# Side-chain substitutions in a minibinder against holo-[acyl-carrier-protein] synthase

The target was holo-[acyl-carrier-protein] synthase from Thermodesulfovibrio.

Target sequence: MIEGIGVDIVAIERIKKMYEKFGRKFLERLFTEKEINYSFNHSNPFPHLAARFAAKEAIIKALKKPDGLNLKDIEIINSSDGSPVVKIGKIYNKKIFLSISHEKTHTVALALVVDVKS

Starting binder sequence: NEDEELRRRVKKVLKQVKKAAKIQRKKVAEGSEEAKEKLALLLFLAKLLLREIGVGSKKGIKDQVEFLEEHIDDFTQ

Structure prediction before any mutation:
Amino acid sequence: MIEGIGVDIVAIERIKKMYEKFGRKFLERLFTEKEINYSFNHSNPFPHLAARFAAKEAIIKALKKPDGLNLKDIEIINSSDGSPVVKIGKIYNKKIFLSISHEKTHTVALALVVDVKS
Amino acid sequence: NEDEELRRRVKKVLKQVKKAAKIQRKKVAEGSEEAKEKLALLLFLAKLLLREIGVGSKKGIKDQVEFLEEHIDDFTQ
Repeated sequence: MIEGIGVDIVAIERIKKMYEKFGRKFLERLFTEKEINYSFNHSNPFPHLAARFAAKEAIIKALKKPDGLNLKDIEIINSSDGSPVVKIGKIYNKKIFLSISHEKTHTVALALVVDVKS
Repeated sequence: NEDEELRRRVKKVLKQVKKAAKIQRKKVAEGSEEAKEKLALLLFLAKLLLREIGVGSKKGIKDQVEFLEEHIDDFTQ
């Protein structure tokens, strides 16, 4: 049963400008260490950071009861084939489908949350 | 108590954000590109705080309030 759907669009330049002004201290408010390290293993980290932010926002929008879940509680990592994998503690009996797309200036994330009772 | 103190801090910092936004909006109306950028950054930080309030994350609220308290003066210049 579909619990919800969420979408979020993020200007890559917004993430870049925040980093330029506030440095890593800003990133640590939004992202886990794994997410930061992954992004900075690329020559341009900001599309990757923007994608993770958009994904977290989309997931929160898709949840009926976010239940105090902050942005760092949602971790977006990549599997060996490069696809994004969502890691959230304290979420049981749910499956999250995530799709991310970007172009030169913006990234968009769509999250579908499915309630899977067994 | 702890919850009342956090509520007070949120109220105060949101008031500071409103004041800073008003300053930057005036400068934007006068043609300042720097103020345009400052306003955009300030509103993004405010959005993050309002997000944490909306999901009810005390830890998230504390983190975002602390960040705004530390940097709000950057947006009043």

All structures and effects on binding described here were computed, not measured in a laboratory.

## Round 1: L45G and E70W

The L45G and E70W substitutions greatly reduced predicted affinity relative to the starting design, which remained the reference, the best design so far. Binder Leu45, on helix 2, had packed against target Met18 and Phe22, while Glu70, on helix 3, had paired with target Lys25. The pair removed a hydrophobic side chain and a charge, but the variant could not be placed reliably, and neither substitution could be singled out.

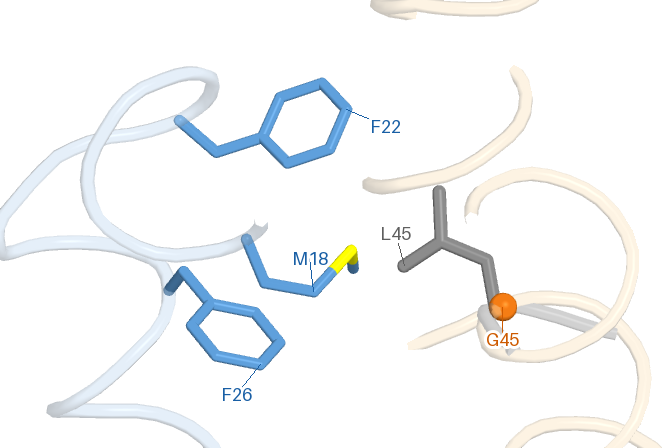
L45G near target Met18, Phe22 and Phe26, with the old residue gray, the new one orange and target residues blue. Only one of the repeated predictions is pictured each time, with dashes for its possible hydrogen bonds; the discussion ignores those that don't recur across predictions.

## Round 2: E52L and S57Y

For the E52L and S57Y variant, modelled binding was much weaker than the reference's. Binder Glu52 had touched target Asn70, and loop residue Ser57 had hydrogen-bonded to the target's Gly68 backbone. No dependable binding arrangement emerged, possibly because tyrosine crowded this loop.

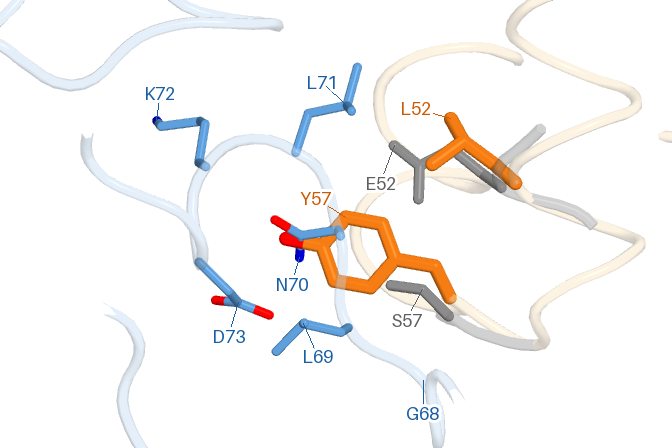
S57Y and E52L overlaid on the earlier pose, beside target Gly68 through Asp73.

## Round 3: K59I

K59I seemed to leave predicted affinity about where it was, and was not kept. Both binder side chains only grazed target Asn70, suggesting little to gain or lose.

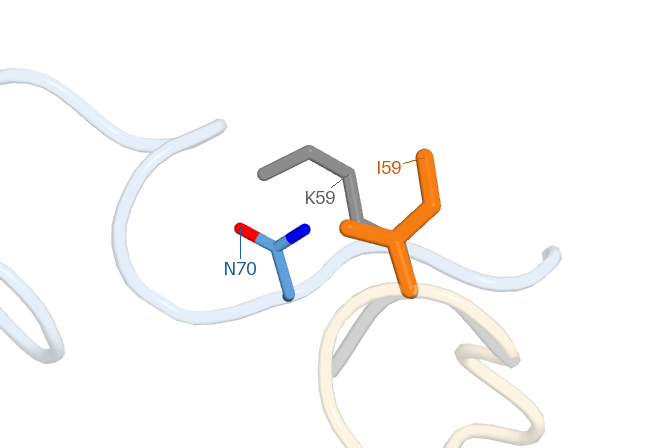
K59I beside target Asn70.

## Round 4: L45V

The L45V substitution reduced computed affinity. The binder's valine still met target Met18 but no longer reached Phe22. Although contacts formed elsewhere, leucine's extra length apparently mattered more.

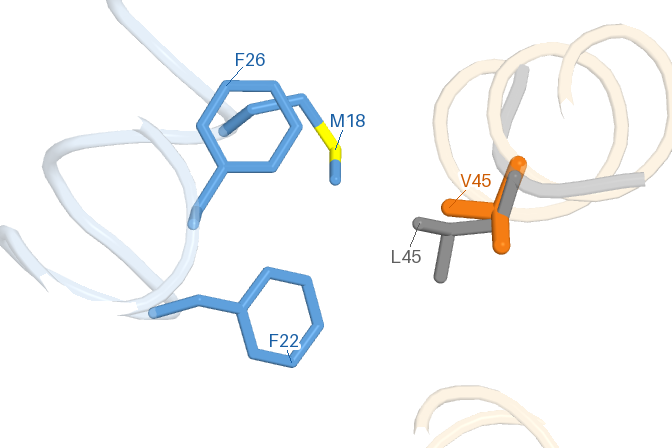
L45V with target Met18, Phe22 and Phe26.

## Round 5: S57A and D74E

With S57A and D74E, predicted binding was weaker than the reference's. Binder Glu74 gained a salt bridge to target Lys21, but Ala57, lacking a hydroxyl, lost the hydrogen bond to target Gly68. That loss may have outweighed the new charge pair.

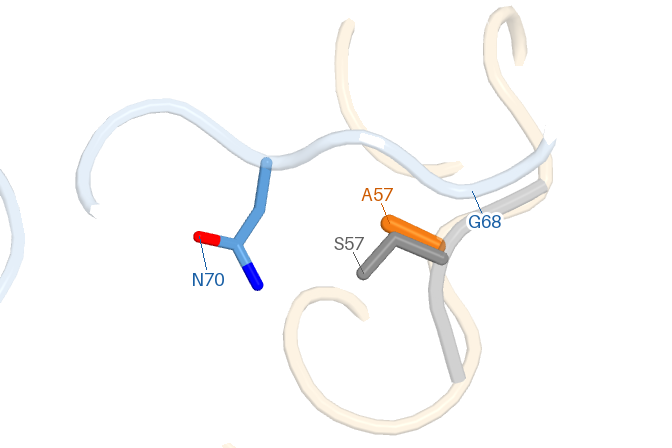
S57A beside target Gly68 and Asn70.

## Round 6: S57D

S57D appeared to leave modelled affinity lower. The binder's aspartate lost serine's bond to target Gly68 and scarcely reached Asn70. Unlike serine, aspartate cannot normally donate a side-chain hydrogen bond, a plausible handicap here.

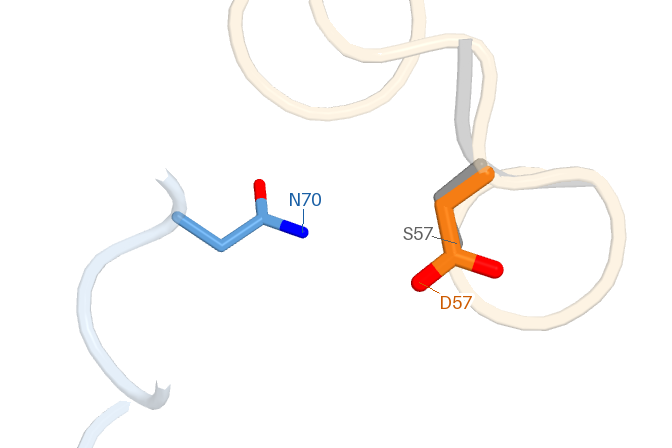
S57D near target Asn70, with the old binder overlaid on the new pose.

## Round 7: L45Y

The L45Y substitution sharply reduced predicted affinity. No trustworthy complex resulted, so tyrosine may have been too bulky or polar for the space by target Met18 and Phe22. Both smaller and larger residues had now fared worse than the binder's leucine.

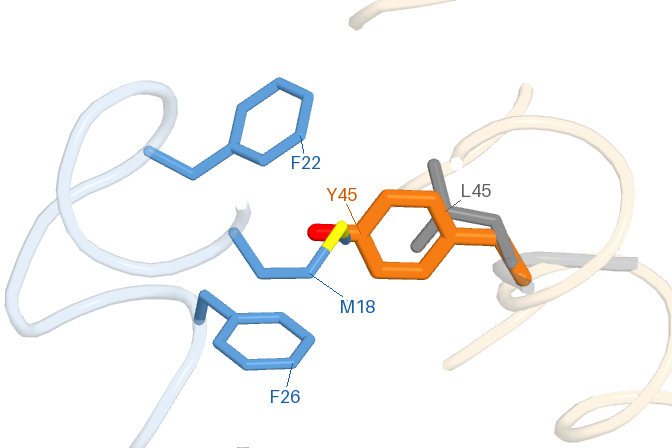
L45Y overlaid on the earlier pose, with target Met18, Phe22 and Phe26.

## Round 8: L41Q

For the L41Q variant, computed binding was stronger, making it the new reference. Binder Gln41 kept leucine's contacts with target Met18 and Lys21 but left Lys17. Meanwhile, binder Glu37 gained a salt bridge to target Arg14, and binder Leu45 reached target Phe26. A polar amide may suit this lysine-lined edge better than leucine.

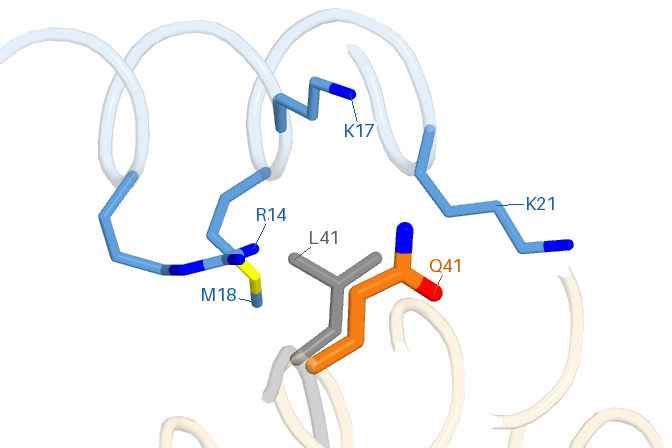
L41Q among target Arg14, Lys17, Met18 and Lys21.

## Round 9: K59E and Q64W

K59E and Q64W left predicted affinity higher, and both were carried forward. Binder Gln64 had only brushed target Arg29 and Leu30, whereas tryptophan lay against both and Phe26. Binder position 59 went from grazing target Asn70 to no stable contact. The broad indole ring was the likelier contributor, though it was never tested alone.

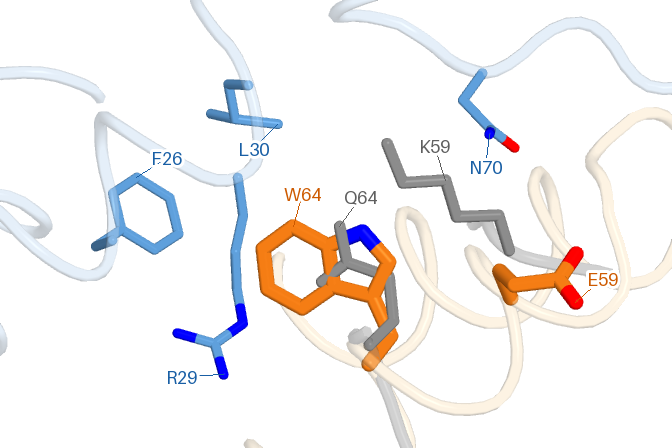
Q64W and K59E with target Phe26, Arg29, Leu30 and Asn70.

## Round 10: E37I and S57A

The E37I and S57A substitutions greatly reduced modelled affinity. Binder Ile37 lost the salt bridge to target Arg14, and Ala57 lost the hydrogen bonds that serine made to target Asn70 in this reference. Either loss of polar pairing could have contributed.

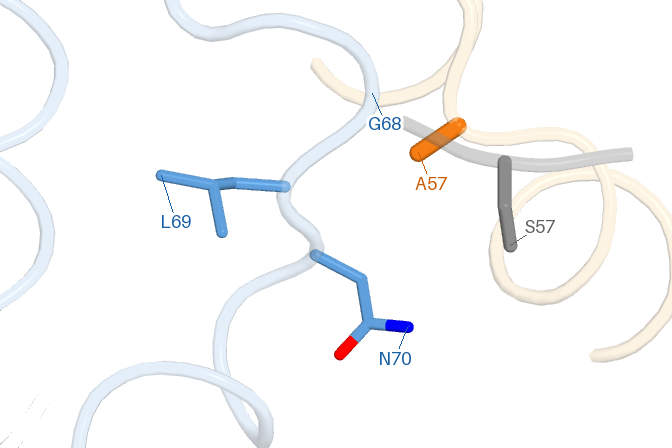
S57A beside target Gly68, Leu69 and Asn70.

## Round 11: E37Y and F44Y

With E37Y and F44Y, expected binding was far weaker than the reference's. Binder Tyr37 gave up the bridge to target Arg14. Binder Tyr44 kept phenylalanine's contacts with target Arg14, Met18, Phe26 and Phe53, but burying a hydroxyl in this largely hydrophobic patch may have been costly.

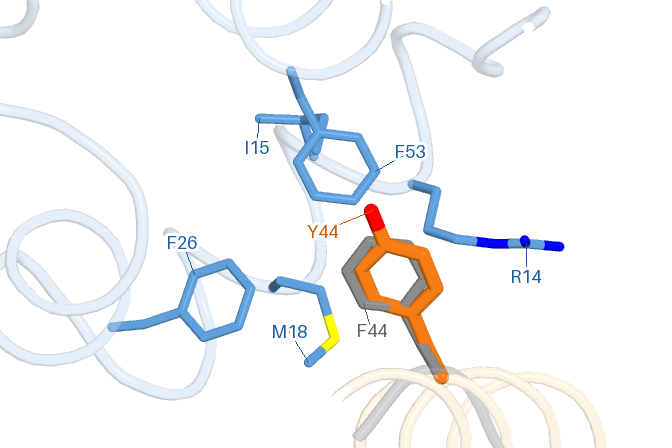
F44Y among target Arg14, Ile15, Met18, Phe26 and Phe53.

## Round 12: Q41P and D63E

Q41P and D63E appeared to leave computed affinity lower. Binder Pro41 still touched target Met18 and Lys21, and Glu63 gained a backbone hydrogen bond with target Arg29. However, binder Glu37 switched its salt bridge from target Arg14 to Lys17. Proline, which lacks a backbone NH, may have strained helix 2.

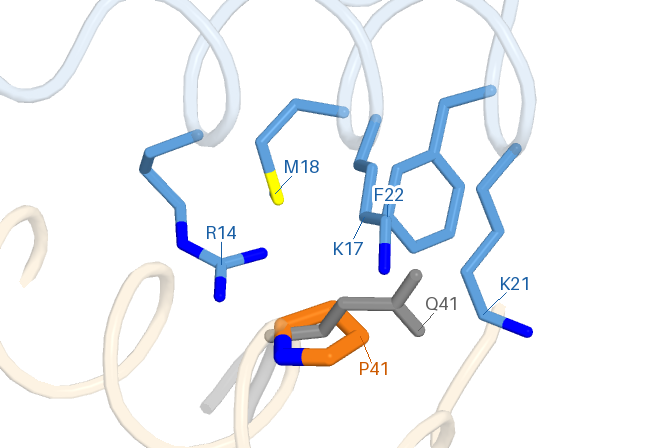
Q41P with target Arg14, Lys17, Met18, Lys21 and Phe22.

## Round 13: E37L and R51W

The E37L and R51W substitutions cut predicted affinity steeply. They removed the binder's salt bridges from Glu37 to target Arg14 and from Arg51 to target Glu57. Tryptophan's packing against target Ile60 and Leu69 through Leu71 apparently could not compensate, even with binder Lys47 taking over the bridge to target Glu57.

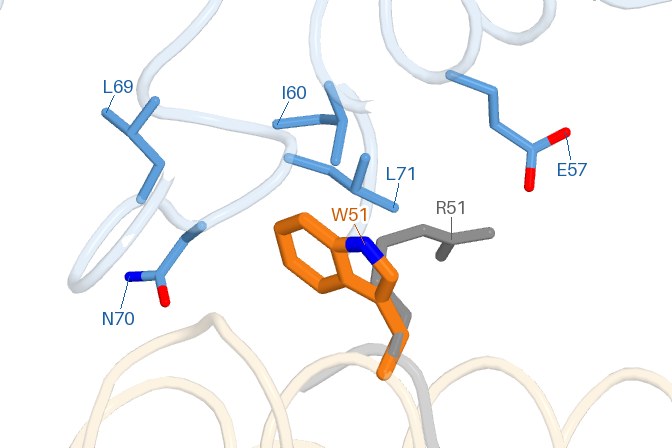
R51W with target Glu57, Ile60 and Leu69 through Leu71.

## Round 14: E37D and A40V

For the E37D and A40V variant, modelled binding was much weaker than the reference's. The binder's shorter Asp37 paired with target Lys17 instead of Arg14, and Val40 lost alanine's faint contact with that arginine. Reach may matter as well as charge at position 37, although valine's poor fit to helices offered another explanation.

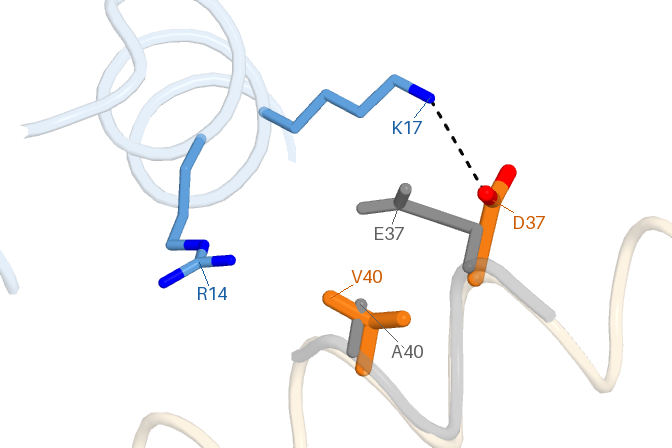
E37D and A40V beside target Arg14 and Lys17.

## Round 15: Q41E and F67V

Q41E and F67V seemed to leave predicted affinity lower. Binder Glu41 added a salt bridge to target Lys21, but the smaller Val67 lost target Phe26, as did binder Leu45 and Leu48. Thinner hydrophobic packing plausibly cost more than the bridge repaid.

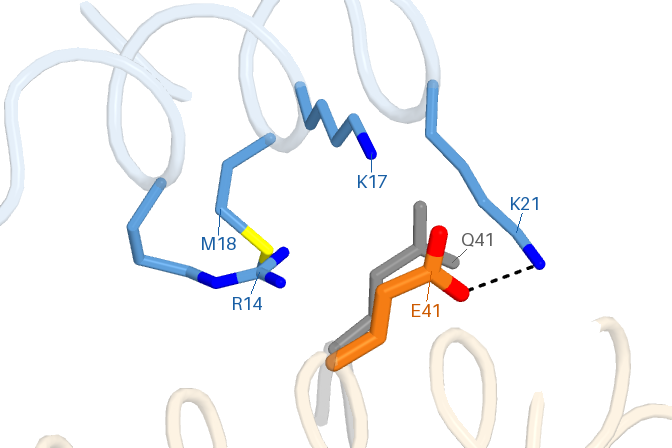
Q41E among target Arg14, Lys17, Met18 and Lys21.

## Round 16: E52A and V55T

The E52A and V55T substitutions enhanced computed affinity, and both entered the reference. Binder Thr55 kept valine's contacts with target Pro66 and Gly68, reached Ile60, and bonded to the Leu69 backbone through its side chain instead of its main chain. Binder Ala52 lost contact with target Asn70. A hydroxyl on a valine-shaped residue may suit this loop, but the two effects were not separated.

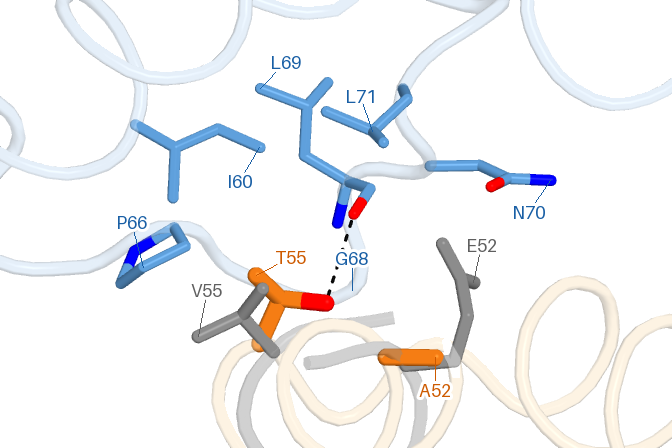
V55T and E52A with target Ile60, Pro66 and Gly68 through Leu71.

## Round 17: E37S and S57L

With E37S and S57L, predicted binding was far weaker than the reference's. Binder Ser37 lost the bridge to target Arg14, while Leu57 touched target Gly68 without serine's hydrogen bond. Binder Thr55 also lost target Ile60 and Pro66, suggesting a disturbed fit around the loop.

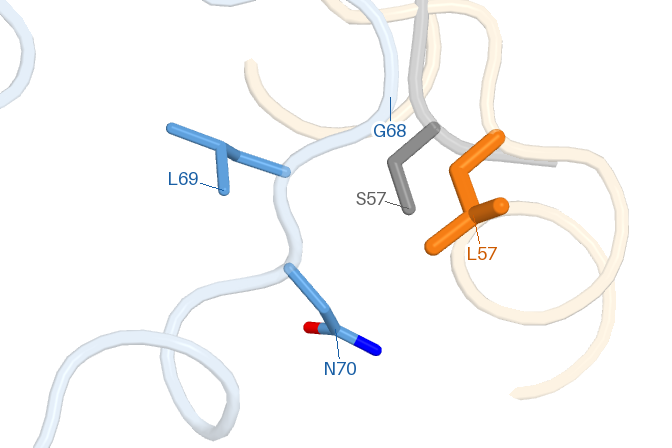
S57L beside target Gly68, Leu69 and Asn70.

## The design with L41Q, E52A, V55T, K59E and Q64W

The best design came from round 16. It had a confidently modelled interface and was predicted to bind far better than the start.

Final binder sequence: NEDEELRRRVKKVLKQVKKAAKIQRKKVAEGSEEAKEKLAQLLFLAKLLLRAIGTGSKEGIKDWVEFLEEHIDDFTQ

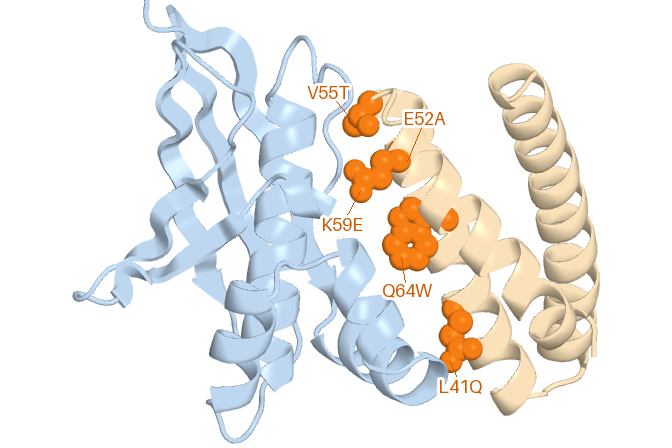
The final complex, with the target pale blue, the binder pale orange and the substituted side chains as orange spheres.

## What this target wanted from a binder

The predictions favored hydrophobic coverage of target Met18, Phe22, Phe26, Leu30 and Phe53 by binder Phe44, Leu45, Leu48, Trp64 and Phe67. Size appeared especially important at position 45, where leucine outperformed both valine and tyrosine.

Around that patch, they favored polar binder residues: glutamine at 41, glutamate at 37 facing target Arg14, and arginine at 51 facing target Glu57. Every replacement of Glu37 fared far worse, though always alongside another substitution. Against the target loop from Pro66 to Asn70, the binder's small hydroxyl-bearing Thr55 and Ser57 were preferred.

The predictions argued against replacing binder Leu45 or Ser57 and, less certainly because the substitutions were paired, against proline at 41, tyrosine at 44, tryptophan at 51 or valine at 67. New salt bridges to target Lys21 did not rescue variants that also gave up central packing or a loop hydrogen bond.